# Mutating a minibinder against an Aspergillus methylated-DNA--protein-cysteine methyltransferase

The binder covers a stretch of helices and neighboring loops on this DNA repair enzyme, where arginines lie among small and nonpolar residues. It is a helical minibinder of 94 residues. All structures here are predicted, and the binding outcomes are computed from them rather than measured.

Target sequence: MSSTKSTSTNQTRITKKITTHPTLPPHRRKIYLALLSVPPGRWTTYAALAKHLGTSPRAIGAAMRLNPFAPAVPCHRVLGGGGKLLVGYSGGESGAKNAKDGVGMKRRLLEEEGVEFTGEGVARGVCFEGFGAV

Starting binder: KILTAADFMQMIDNAIIEADKDPTDKEFVEDANEALKRIRKLFKENRKEVLKSGSEEQKKAMKKATKEMSDIFENAKIFAAELLAEEEEEEEQQ

Folding the sequences together gives this model.
């Protein structure tokens, strides 16, 4: 009986919010729970997350836009192919007042987590794909 | 006639699933946005009905649902920018 040792208070709290949310459809619960695997300072892509879950990048993109748990469910860590920042991120974050501010906020959040970007807005590092690791 | 927040959330997800059948990202974004616009309109009409005819419990539930749904509708932006996803690049992202 050692299962409680591996769960942080913040992780447990957000996992409970996702699993007990009164109106969240099951497909979106799976997406948000999988996204919790991406640690700070890492990023993944719409395609990688879609491949893991057996769904489409478009469905992932829609789920990111409709995310009511930002930033605890880190939709800001989901990028376009090759690590590209895509226009249109809003993430449900109360600090983002419009679509233009949303892209800037996403980049800022990632930079605060240690992600570096090229001058063309491409994140350095390797796409996170460790969803099935445990 | 009175719908719940769960009904509207399911309608949103169903609309995304239907739009995902479109052949291009541009058509997907346009169709999803059109559906969300209609669902938002229906949600506003449903809210009026609850406020006129609902029980106190229905009114409280609608007030809580209105905050969450308003955030979803205001922040949900499925634009042509999704056309840059996965297979195309826009050099002017800076």
């Amino acid at each position: 009986m050692s299962s409680t040792k591996s769960t942080s208070t913040n992780q447990t709290r957000i996992t409970k919010k996702i699993t007990t949310h009164p109106t969240l459809p099951p497909h979106r619960r799976k997406i948000y729970l999988a996204l919790l695997s991406v640690p700070p300072g890492r990023w993944t892509t719409y395609a990688a997350l879609a491949k893991h879950l057996g769904t489409s990048p478009r469905a992932i993109g829609a789920a990111m836009r409709l995310n009511p748990f930002a930033p605890a469910v880190p939709c800001h860590r989901v990028l376009g192919g090759g690590g590209k920042l895509l226009v249109g991120y809003s993430g449900g974050e109360s600090g983002a007042k419009n679509a233009k501010d949303g892209v800037g906020m996403k980049r800022r959040l990632l930079e605060e987590e240690g992600v570096e970007f090229t001058g063309e807005g491409v994140a350095r590092g390797v796409c996170f794909e460790g969803f099935g690791a445990v | 006639k009175i719908l719940t927040a769960a009904d509207f959330m399911q309608m949103i997800d169903n609309a995304i699933i239907e739009a995902d059948k479109d052949p291009t990202d541009k058509e997907f974004v346009e169709d999803a946005n059109e559906a969300l616009k209609r669902i938002r309109k229906l949600f506003k009409e449903n809210r009026k009905e609850v406020l006129k005819s609902g029980s106190e419990e229905q009114k409280k539930a609608m007030k809580k649902a209105t905050k969450e749904m308003s955030d979803i509708f205001e922040n949900a932006k499925i634009f042509a920018a999704e056309l840059l996803a996965e297979e195309e690049e826009e050099e002017e992202q800076q």

Each mutant is made from the best design so far, called the parent, and compared with it.

## 1. M9F/A76L/E86Q

The binder's Met9, in helix 1, rests on target Thr23. In helix 3, Ala76 only grazes target Leu66, and Glu86 has no lasting partner. Introduced into the starting design, M9F/A76L/E86Q produces a large gain in predicted binding, and this mutant becomes the parent.

Phe9 covers target Thr23 and Pro25, Leu76 packs against target Leu66, and Gln86 meets target Leu86. The binder shifts, bringing its Ile17 onto target His27 and breaking the hydrogen bond from its Glu68 to target His21. Fuller nonpolar packing probably helps, though no single mutation can be credited.

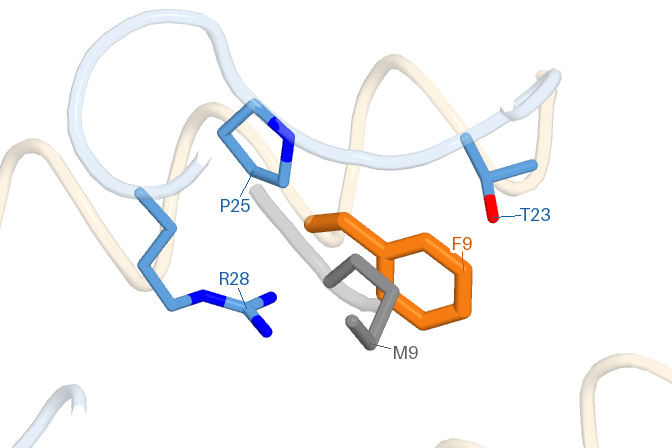
M9F beside target Thr23, Pro25 and Arg28, with the old side chain gray, the new one orange and target residues blue. Only one of the repeated predictions is pictured each time, with dashes for its possible hydrogen bonds; the discussion ignores those that don't recur across predictions.

## 2. D20S

The binder's Asp20, in helix 1, hydrogen-bonds to target Ser56 and holds target Arg58 through a salt bridge and a backbone hydrogen bond. Evaluated for its predicted effect on binding, D20S is favorable and is carried forward.

Ser20 gives up the salt bridge, keeps the hydrogen bonds and packs against Arg58. A small hydroxyl may be cheaper to bury than a carboxylate, especially with the binder's Asp25 already pairing with that arginine.

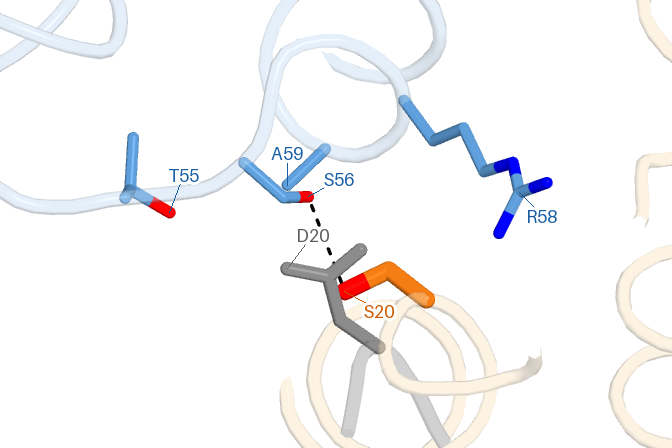
D20S with target Thr55, Ser56, Arg58 and Ala59.

## 3. F28Q/I78W/E82W

The binder's Phe28, in helix 2, lies against target Arg58. In helix 3, Ile78 packs on target Arg65, while Glu82 forms a salt bridge with it, touches target Val87 and Ala99, and hydrogen-bonds to the backbone of target Gly88. If F28Q/I78W/E82W were made, binding would be expected to suffer severely, so the parent stays.

The mutant has no reliable predicted placement on the target. Losing a charge pair, removing an aromatic ring and adding bulky tryptophans could all contribute.

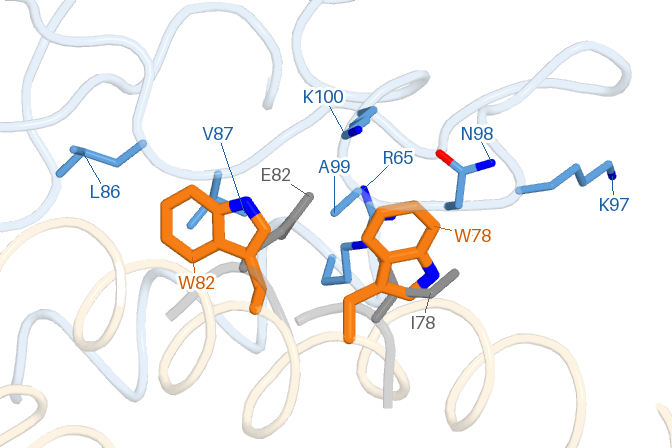
E82W and I78W, overlaid on the parent's pose, near target Arg65, Leu86, Val87 and Ala99.

## 4. T24E

The binder's Thr24, in the loop after helix 1, hydrogen-bonds to target Arg58 through its backbone. Relative to the parent, T24E makes the predicted interaction weaker and is dropped.

Glu24 finds no stable partner. Arg58 also loses its backbone bonds from binder Ser20 and Asp22 and its salt bridge with Asp25, taking up the Asp25 backbone and binder Glu87 instead. The longer, charged side chain apparently disturbs the way this loop cradles the arginine.

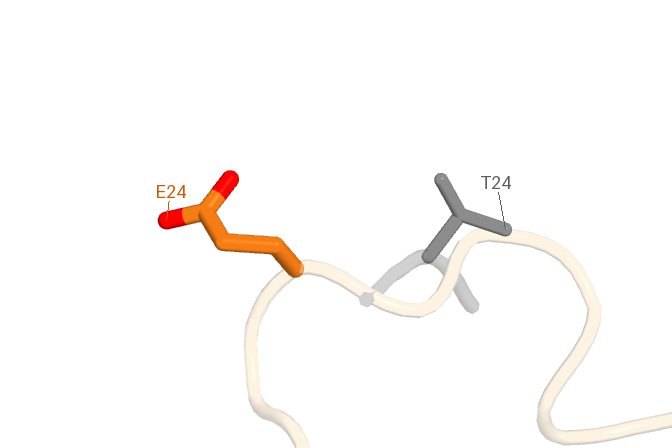
T24E, with the parent overlaid on the mutant's pose.

## 5. L76W

The binder's Leu76 packs against target Leu66. Placed in the parent, L76W produces a loss in predicted binding and is not kept.

Trp76 only brushes target Ala62 and Leu66, and a new backbone hydrogen bond from binder Pro23 to target Arg58 does not compensate. Leucine seems to fit a space that alanine underfills and a broad, rigid ring cannot settle into.

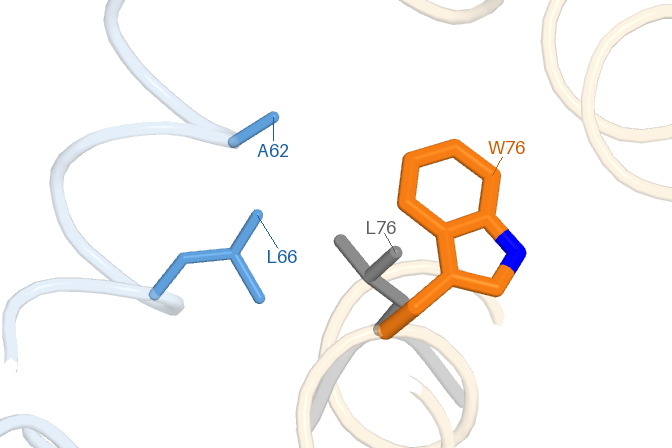
L76W with target Ala62 and Leu66.

## 6. F79Y

The binder's Phe79, in helix 3, lies across target Gly61, Ala62, Arg65 and Val87. The computed effect of F79Y on binding is neutral, and the parent is retained.

Tyr79 keeps that packing and adds a hydrogen bond to the backbone of target Arg58, while the backbone of binder Pro23 also bonds to this arginine. The shared ring probably does the work, with the new bonds perhaps just repaying the cost of taking polar groups out of water.

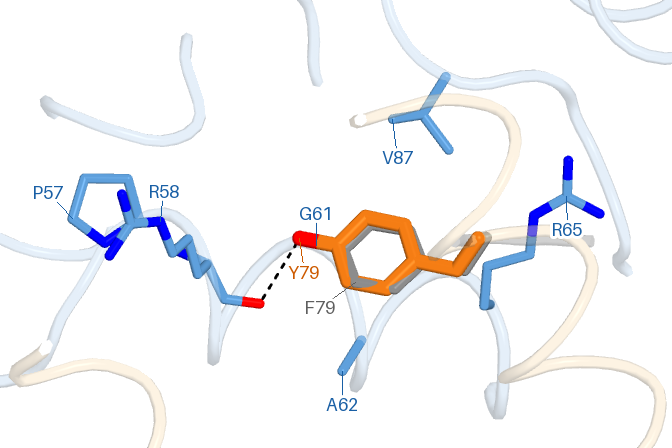
F79Y with target Pro57, Arg58, Gly61, Ala62, Arg65 and Val87.

## 7. F79Y/E82P/Q86L

Along the binder's helix 3, Phe79 covers the patch around target Gly61, Glu82 pairs with target Arg65, and Gln86 touches target Leu86. With F79Y/E82P/Q86L, modelled binding would be badly compromised, so the parent stands.

The binder moves, leaving Tyr79 against target Arg65 and Tyr89, and Pro82 and its own Leu86 without steady partners. Since F79Y alone is tolerated, suspicion falls on the other mutations, particularly a proline within a helix.

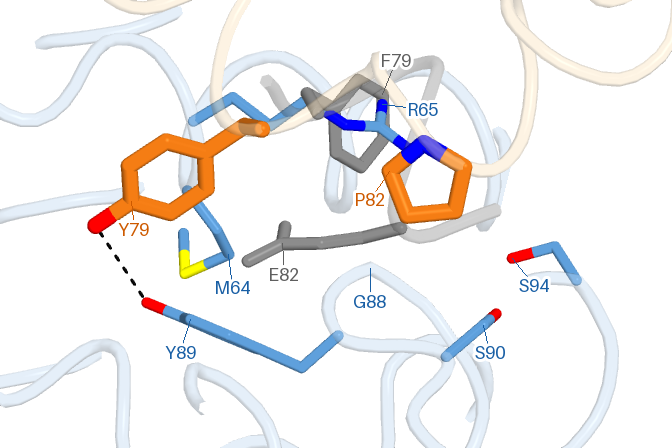
F79Y and E82P near target Met64, Arg65, Gly88 and Tyr89, with the parent overlaid on the mutant's pose.

## 8. I17L

The binder's Ile17, in helix 1, leans on target His27. Compared with the parent, I17L makes the predicted interaction neither stronger nor weaker, and it is not adopted.

Leu17 still meets His27, although binder Ser20 stops packing on target Arg58. The histidine ring appears to accept either branched shape.

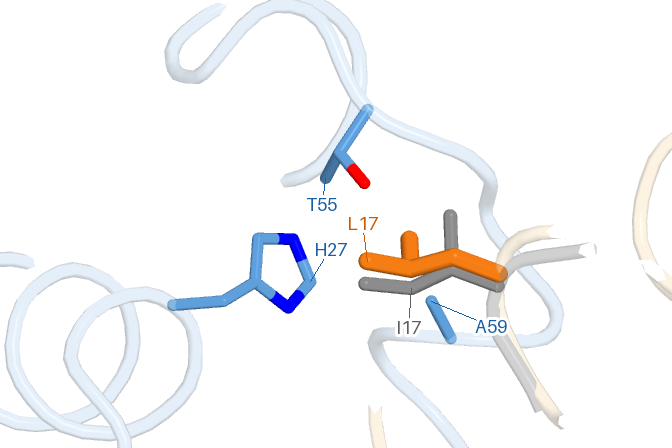
I17L with target His27, Thr55 and Ala59.

## 9. D25E/L76F/F79W

The binder's Asp25, in helix 2, forms a salt bridge with target Arg58. Leu76 meets target Leu66, and Phe79 spans target Gly61, Ala62, Arg65 and Val87. Introduced together, D25E/L76F/F79W produce a large loss in predicted binding and are discarded.

Glu25 preserves the salt bridge, but Phe76 makes no stable contact and Trp79 keeps the old packing except on Val87. Larger rings may fit poorly along this helix, echoing L76W, though the effects cannot be separated.

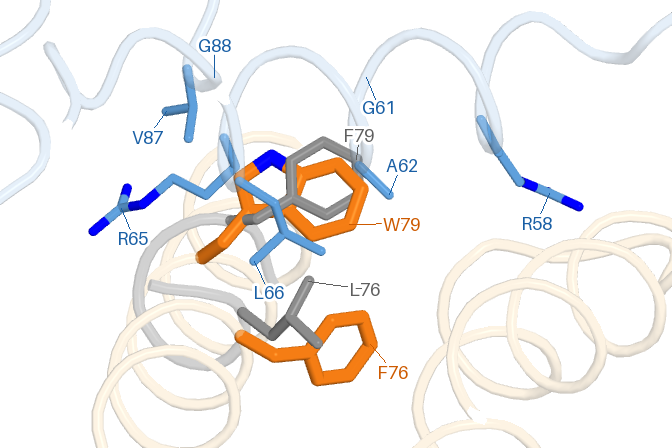
F79W and L76F with target Gly61, Ala62, Arg65, Leu66 and Val87.

## 10. Q10F/T24E/I78W

The binder's Gln10, in helix 1, skims target Pro25 and Pro26. Thr24 bonds to target Arg58, and Ile78 rests on target Arg65. The predicted effect of Q10F/T24E/I78W on binding is strongly unfavorable, and the parent is unchanged.

Phe10 packs on the prolines, but Glu24 and Trp78 lack steady partners. In a shifted pose, binder Ser20 loses its hydrogen bonds to target Ser56 and Arg58, and Asp25 trades its salt bridge for a backbone bond. Binder Leu83 now touches Arg58, and Gln86 reaches target Tyr46. T24E, unfavorable alone, probably explains part of the decline.

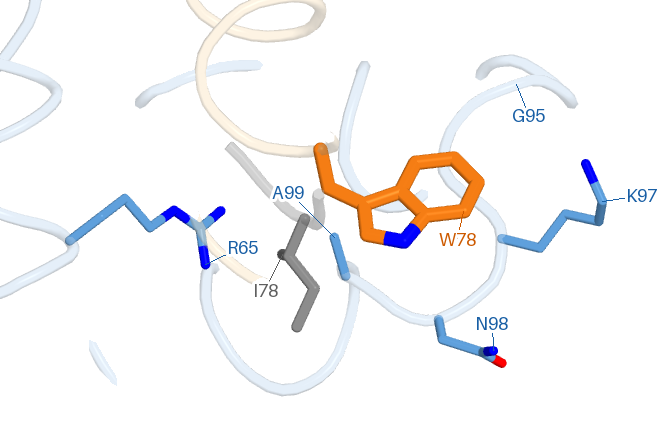
I78W with target Arg65, Gly95, Lys97, Asn98 and Ala99.

## 11. T24S

The binder's Thr24 offers its loop backbone to target Arg58. If T24S were made, predicted binding would be essentially untouched, so threonine stays.

Ser24 makes the same bond. Taken with T24E, this suggests that a small hydroxyl side chain maintains the loop's shape and that threonine's methyl group is dispensable.

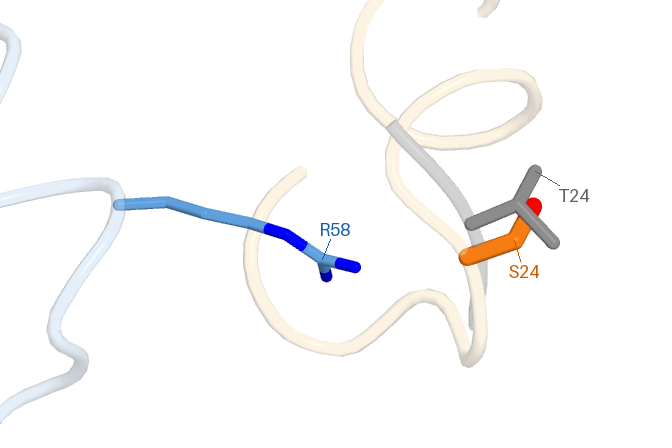
T24S with target Arg58.

## 12. D13P

The binder's Asp13, midway along helix 1, packs against target Pro25 and Arg28 and forms a salt bridge with the latter. Relative to the parent, D13P makes the predicted interaction far weaker and is set aside.

No dependable pose emerges. Proline removes the charge and lacks the amide hydrogen that a helix needs, so either the lost salt bridge or a distorted helix could be responsible.

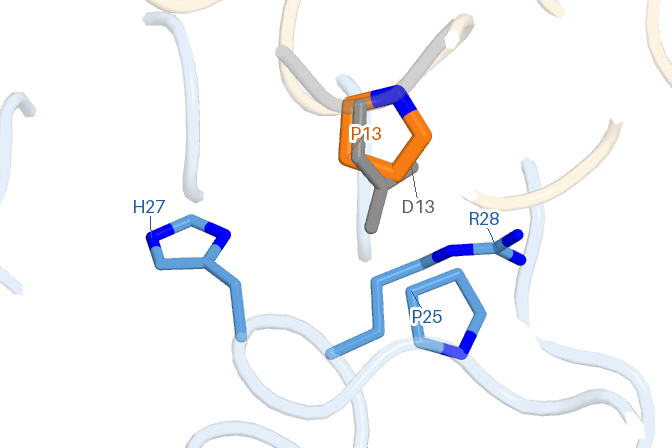
D13P, overlaid on the parent's pose, with target Pro25, His27 and Arg28.

## 13. I16M/D22S/I72L

The binder's Ile16, in helix 1, sits on target Ala62, and Ile72, in helix 3, on target Leu66. Its loop residue Asp22 makes a backbone bond to target Arg58. Added to the parent, I16M/D22S/I72L lowers predicted binding and is not kept.

Met16, Ser22 and Leu72 all keep the same partners, so the contacts do not explain the loss.

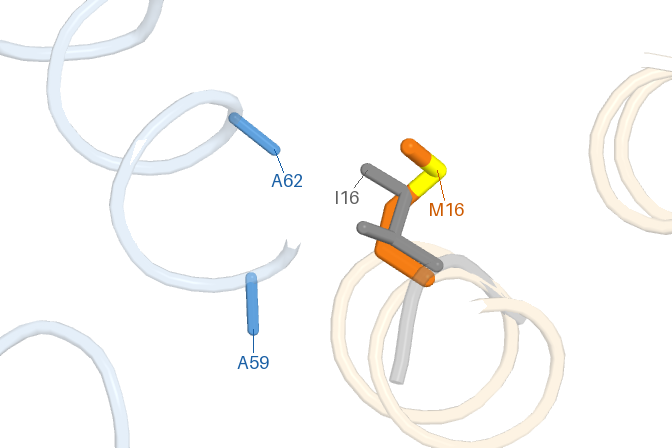
I16M with target Ala59 and Ala62.

## 14. E82P

The binder's Glu82 links target Arg65 with Val87, Gly88 and Ala99. The computed verdict on E82P is strongly unfavorable for binding, and glutamate stays.

Pro82 holds none of these contacts, the binder shifts, and its Phe79 leaves target Gly61. This mutation alone could account for the drop in mutant 7. Lost polar bonds and strain in helix 3 are both plausible causes.

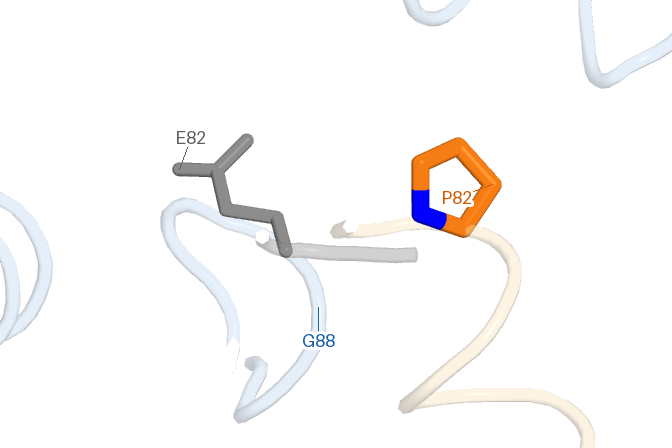
E82P near target Gly88, with the parent overlaid on the mutant's pose.

## 15. F79P

The ring of the binder's Phe79 covers target Gly61, Ala62, Arg65 and Val87. If F79P were made, modelled binding would be greatly compromised, so the parent remains.

Pro79 touches only Arg65. As the pose changes, binder Asn75 gains a backbone bond to that arginine and Glu82 loses its salt bridge. Proline probably both uncovers the patch and bends the helix.

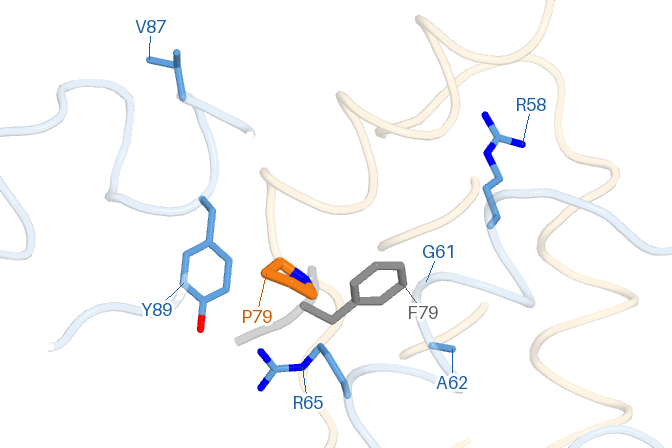
F79P with target Arg58, Gly61, Ala62, Arg65, Val87 and Tyr89.

## 16. D22E

The binder's Asp22 hydrogen-bonds to target Arg58 from the loop backbone. Against the parent, D22E leaves the predicted interaction about as strong and is not carried forward.

Glu22 retains the bond, as Ser22 does in mutant 13, consistent with a contact that depends little on the side chain.

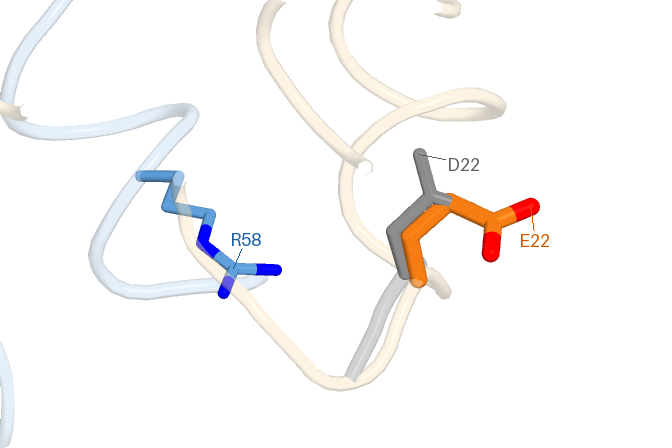
D22E with target Arg58.

## What the predictions favor

The best design is mutant 2, which carries M9F/D20S/A76L/E86Q. It has a confidently modelled interface and far better predicted binding than the start.

Final binder: KILTAADFFQMIDNAIIEASKDPTDKEFVEDANEALKRIRKLFKENRKEVLKSGSEEQKKAMKKATKEMSDIFENLKIFAAELLAQEEEEEEQQ

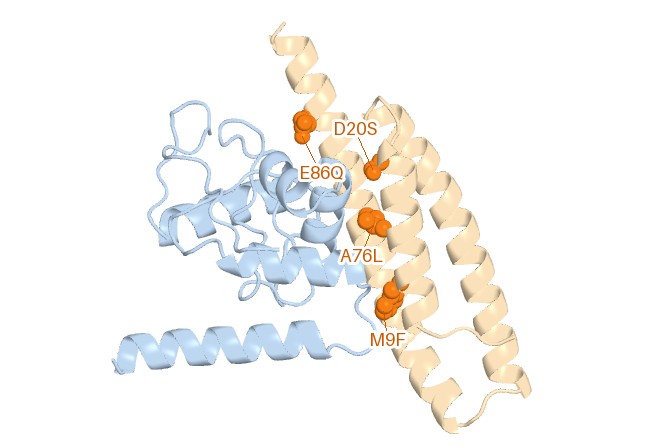
The final complex, with the target pale blue, the binder pale orange and side chains that differ from the start as orange spheres.

The predictions favor a binder that surrounds the target's arginines. Target Arg58 takes backbone bonds from binder positions 20, 22 and 24, a salt bridge from Asp25 and packing from Phe28. Serine is preferred over aspartate at 20, threonine or serine suits 24, and either acid suits 22. Binder Asp13 pairs with target Arg28, and Glu82 with target Arg65.

Nonpolar side chains of matching size complete the interface: phenylalanine or tyrosine at binder position 79 over target Gly61 and Ala62, leucine at 76 against target Leu66, and isoleucine or leucine at 17 on target His27. Phe9 and Gln86 belong to the best design but are never tested alone.

The predictions argue against proline at helical binder positions 13, 79 and 82, glutamate at 24 and tryptophan at 76. Phenylalanine at 76 and tryptophan at 78, 79 or 82 are also suspect, although they appear only alongside other mutations.